# Designing a minibinder against TsaE

The target was the tRNA threonylcarbamoyladenosine biosynthesis protein TsaE from Verrucomicrobiota.

Target sequence: MKLIQQWHAADSAATEQCGEEVARMLQGPMTIALLGEMGAGKTHWVKGFARALGYSGEVTSPTFALVQEYHGGRMPIFHFDLYRLQQAEEVLQLGWDDYCDQAGVMLVEWADLFPQLLPESRFVIKIEQENTGRKISLFQTTESSDPMS

Starting binder: GDEELWNRLMEDEEFRRLFEEYREAFRELMKRYREYVRAFDDPEEGAEALRDVKKANKEFVEALYAVKEFLAERLSAREYLRALRLIEPRE

All structures, and every verdict on whether binding rose, fell or held, came from computation rather than measurement.

## Helix 2 and its neighbors

The first candidate, Y36W/K58E, was predicted to form its complex less readily than the starting design, which remained the template. Binder Tyr36, in helix 2, had rested against target Leu35 and Asp112 and hydrogen-bonded to the latter. Tryptophan kept the packing but lost that bond. In helix 3, the backbone of the new Glu58 bonded to target Gln86, while elsewhere binder Asp41 lost its salt bridge to target Lys126. The polar losses may have outweighed the gain.

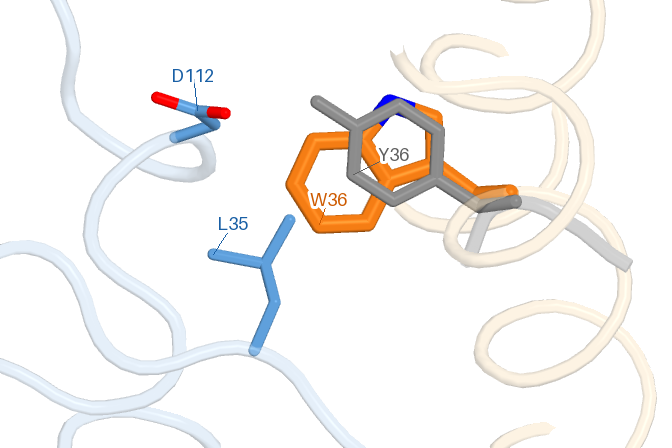
Y36W beside target Leu35 and Asp112, with the old side chain gray, the new one orange and target residues blue. Dashes in these pictures mark polar contacts in a single prediction; some don't hold up in repeat predictions, and the text doesn't count them.

On the next prediction, F26L/L29T/E91L made binding weaker. Binder Phe26 had lain against target Met38 and Tyr83, whereas the smaller leucine only grazed Tyr83. Thr29 still met target Trp110, and position 91 remained peripheral. Reduced hydrophobic coverage was a plausible cause, although no replacement was isolated.

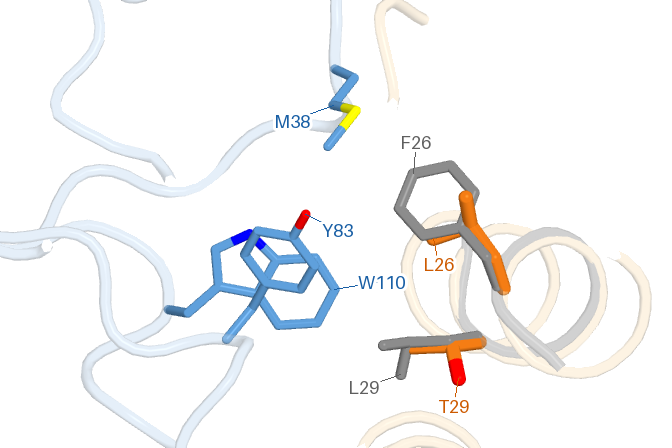
F26L and L29T near target Met38, Tyr83 and Trp110.

The F40W/D41E candidate engaged the target more strongly in the model and became the template. Like the phenylalanine before it, binder Trp40 lay against target Met1, Leu35, Val124, Lys126 and Phe139, but its indole NH could also donate a hydrogen bond, here to Asp112. In the adjoining loop, Glu41 preserved the salt bridge to target Lys126, despite approaching negatively charged Glu128. The larger ring may have suited this mostly nonpolar patch, though the pair shared the credit.

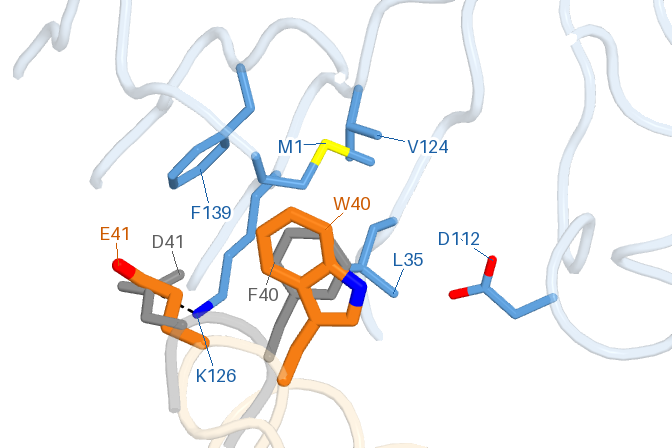
F40W and D41E among target Met1, Leu35, Asp112, Val124, Lys126 and Phe139.

When Y36R/W40D/K54G was introduced, predicted binding weakened drastically, and the binder could not be placed reliably. Charged groups had displaced two aromatic rings beside target Leu35, and glycine had removed the side chain that touched target Leu113. Burying charge is costly and glycine destabilizes helices, so several causes were possible.

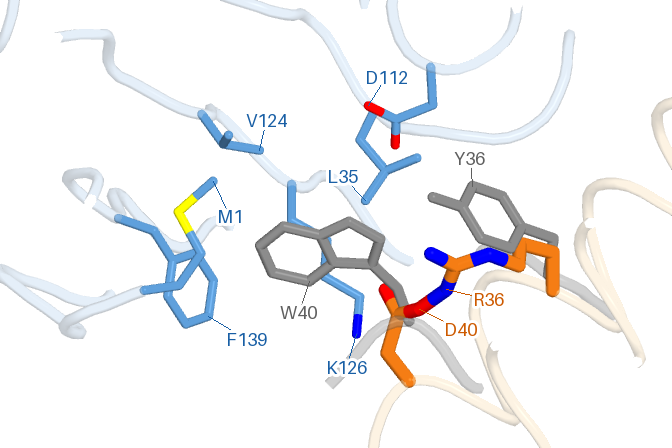
Y36R and W40D overlaid on the template's pose, near target Leu35, Asp112, Val124 and Phe139.

## The surface around target Trp110 and Asp112

Predicted binding with Y33A/N57Q worsened sharply. Binder Tyr33 had spanned target Leu35, Gly36, Glu37 and Trp110, of which alanine reached only Trp110. In helix 3, Gln57 kept asparagine's hydrogen bond to the backbone of target Tyr83 and added one to that of Leu85, but binder Glu88 lost its salt bridge to target Arg84. The damage could not be assigned to either replacement alone.

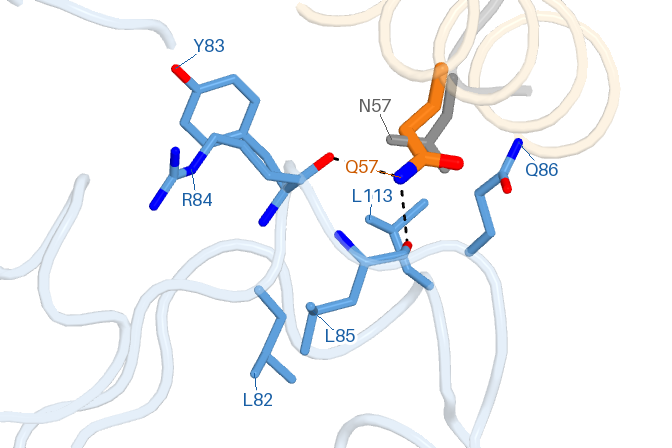
N57Q beside target Tyr83, Arg84, Leu85 and Leu113.

With M30R/Y33M/E91L applied, computed binding was reduced. Binder Arg30 bonded to the backbone of target Met38 but gave up methionine's contact with Trp110. Met33 turned from target residues 35–37 toward Met38 and Tyr83, and Leu91 left the surface. Binder Leu29 also lost touch with Trp110, so poorer nonpolar coverage of that ring may have contributed.

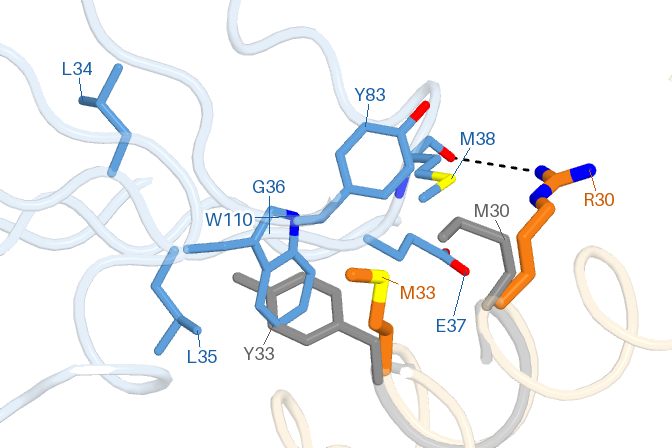
M30R and Y33M near target Gly36, Glu37, Met38, Tyr83 and Trp110.

The Y36N candidate was predicted to form its complex far less readily, with no dependable binding arrangement. This lone replacement showed how much depended on binder Tyr36. Asparagine can form hydrogen bonds, but it was probably too short and polar to cover target Leu35 while reaching Asp112.

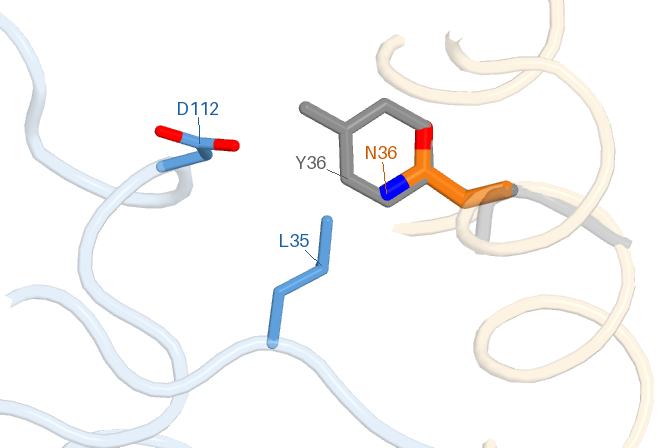
Y36N overlaid on the template's pose, beside target Leu35 and Asp112.

According to the model, Y22F/Y33F/L50F made binding weaker. Binder Phe33 preserved tyrosine's packing, while Phe22 lost a faint contact with target Phe64. In helix 3, Phe50 reached target Leu113 as well as Asp112, but binder Lys54 parted from Leu113 and Glu88 from Phe64. These small exchanges did not clearly explain the decline.

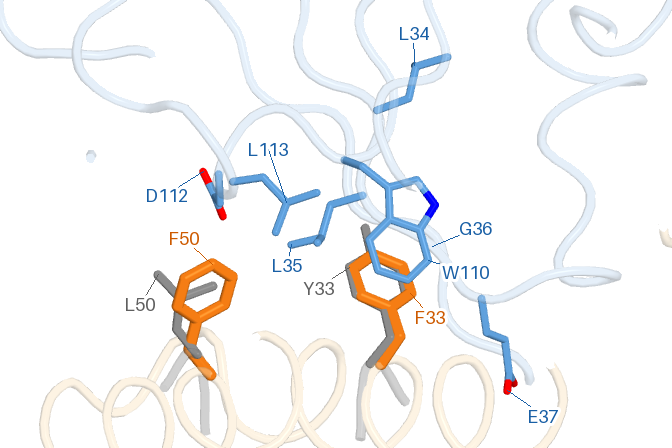
Y33F and L50F near target Leu35, Glu37, Trp110, Asp112 and Leu113.

## Around the target's Tyr83 loop

The N57H candidate was predicted to engage the target more strongly, and it became the template. Binder Asn57 had bonded to the backbone of target Tyr83 and touched Leu113. Histidine retained both interactions, added a bond to the Leu85 backbone and leaned against Tyr83, although binder residues 50, 54 and 60 lost some packing. A rigid ring with two nitrogens may have suited this exposed backbone. Glutamine had made the same bonds in an unsuccessful pair, however, so those bonds alone guaranteed nothing.

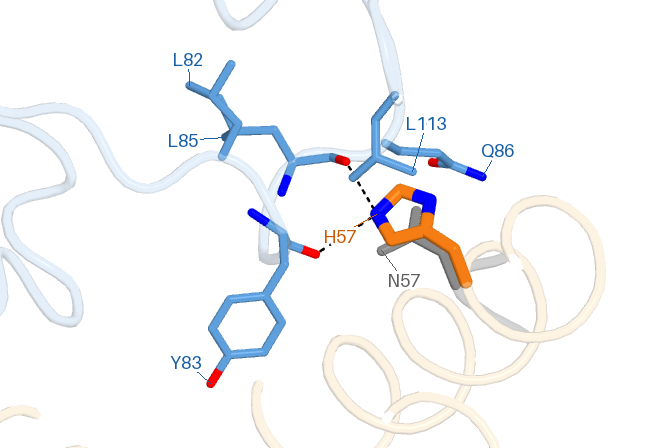
N57H beside target Tyr83, Leu85 and Leu113.

Introducing Y33F/L64V weakened predicted binding. Binder Phe33 kept most of tyrosine's contacts, missing only target Gly36. In helix 3, Leu64 had reached target Phe64 and Arg84, but the shorter valine held neither. The hydrogen bond from neighboring binder Tyr65 to target Glu90 also disappeared.

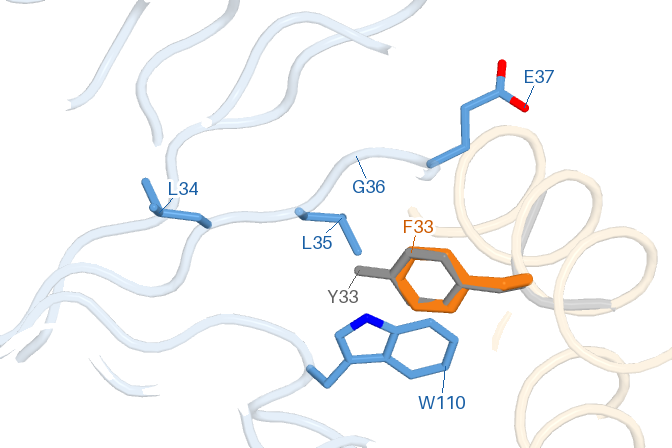
Y33F beside target Leu35, Gly36, Glu37 and Trp110.

Modelled binding with L29H worsened greatly. Histidine kept binder Leu29's contact with target Trp110 and even added one with Tyr83, while in helix 3, His57, Leu64 and Tyr65 each lost an interaction. A polar ring was probably a poor substitute for leucine between these aromatic residues, however much it touched.

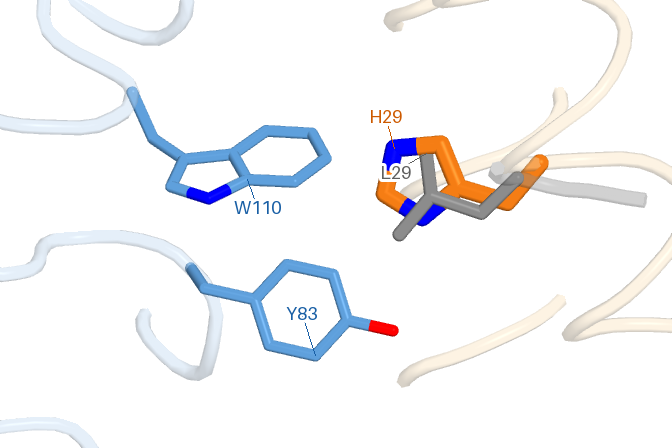
L29H beside target Tyr83 and Trp110.

With Y65R applied, predicted binding was maintained, and the template stayed unchanged. Binder Tyr65 had hydrogen-bonded to target Glu90, whereas arginine bonded to Gln86. One polar contact apparently compensated for the other.

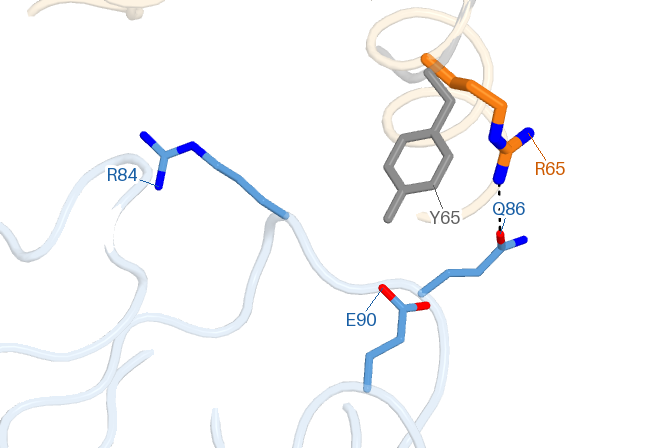
Y65R near target Arg84, Gln86 and Glu90.

## Target residues 35–37 and Leu113

The Y33F candidate was computed to form its complex about as readily as the template and was not adopted. Phenylalanine covered target Leu35, Gly36, Glu37 and Trp110 just as tyrosine had, so the hydroxyl seemed dispensable. This pointed to L64V as the likelier liability in the earlier Y33F/L64V pair.

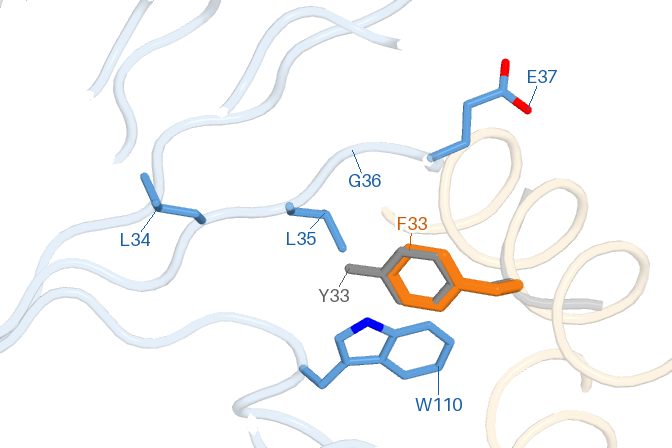
Y33F near target Leu35, Gly36, Glu37 and Trp110.

On prediction, Y33N made binding essentially no different, and Tyr33 was again retained. Asparagine gave up packing along target residues 35–37, but still touched Trp110 and bonded to the Gly36 backbone. Binder Lys54 also regained target Leu113. A backbone hydrogen bond could apparently stand in for the ring, an option that alanine's side chain had lacked.

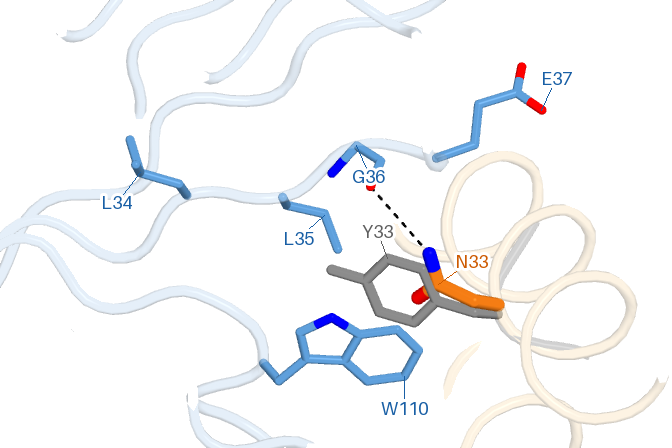
Y33N near target Leu35, Gly36, Glu37 and Trp110.

The Y33N/L50W/Y65R candidate engaged the target far less strongly in the model. Binder Asn33 again bonded to target Gly36, and Trp50 lay against Asp112 and Leu113, where leucine had only brushed Asp112. However, the binder shifted position, Arg65 found no lasting partner, and Glu88 lost its salt bridge to target Arg84. Two replacements tolerated separately thus proved unsafe in this combination.

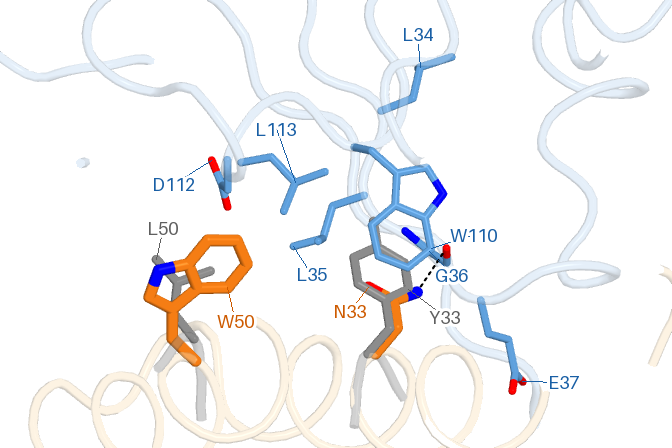
Y33N and L50W near target Gly36, Trp110, Asp112 and Leu113.

When L50W/K58E/E91Q was introduced, predicted binding improved, and the candidate became the template. Binder Trp50 again covered target Asp112 and Leu113, now with Tyr33 and Tyr65 intact. Glu58, like lysine, made no persistent contact, Gln91 just reached target Thr63, and His57 lost its packing against target Tyr83. Tryptophan's broad face offered the most visible explanation, but its effect was never isolated, and the preceding candidate showed that context mattered.

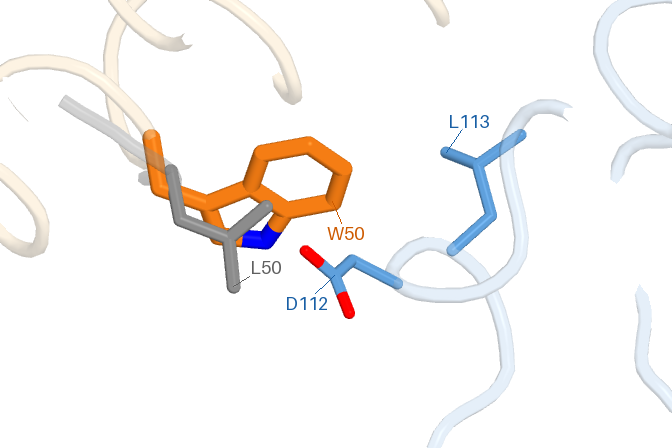
L50W beside target Asp112 and Leu113.

## The interface as a whole

The best design carried F40W/D41E/L50W/N57H/K58E/E91Q. It was predicted to bind far better than the starting design, with a confidently modelled interface.

Final binder: GDEELWNRLMEDEEFRRLFEEYREAFRELMKRYREYVRAWEDPEEGAEAWRDVKKAHEEFVEALYAVKEFLAERLSAREYLRALRLIEPRQ

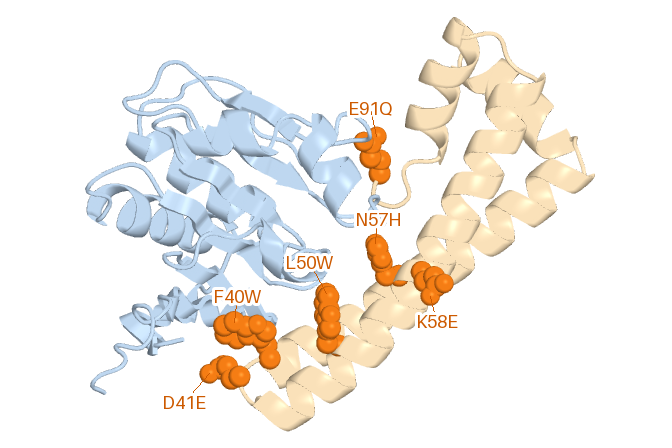
The final complex, with the target pale blue, the binder pale orange and side chains that differ from the start as orange spheres.

In helix 2, the predictions favored Tyr36, bridging target Leu35 and Asp112, and a large aromatic residue at position 40 over the patch around Val124 and Phe139. Trp40's hydrogen bond was absent from the final model, suggesting that packing was its steadier contribution. An acidic residue at 41 paired with target Lys126. Nonpolar Phe26, Leu29 and Met30 suited the target's Met38, Tyr83 and Trp110 surface.

In helix 3, the predictions favored His57 against the target's Tyr83 and Leu85 backbone, leucine's reach at 64 and, in the right context, Trp50 over Leu113. Beyond it, binder Glu88 paired with target Arg84, and binder Arg90 with target Asp81 and Glu109, though neither position was varied.

Taken singly, position 33 accepted an aromatic ring or asparagine, and position 65 tyrosine or arginine. The predictions argued against small polar residues at 36, histidine at 29, charges in place of the aromatic pair at 36 and 40, and assuming that individually neutral replacements would stay neutral in combination.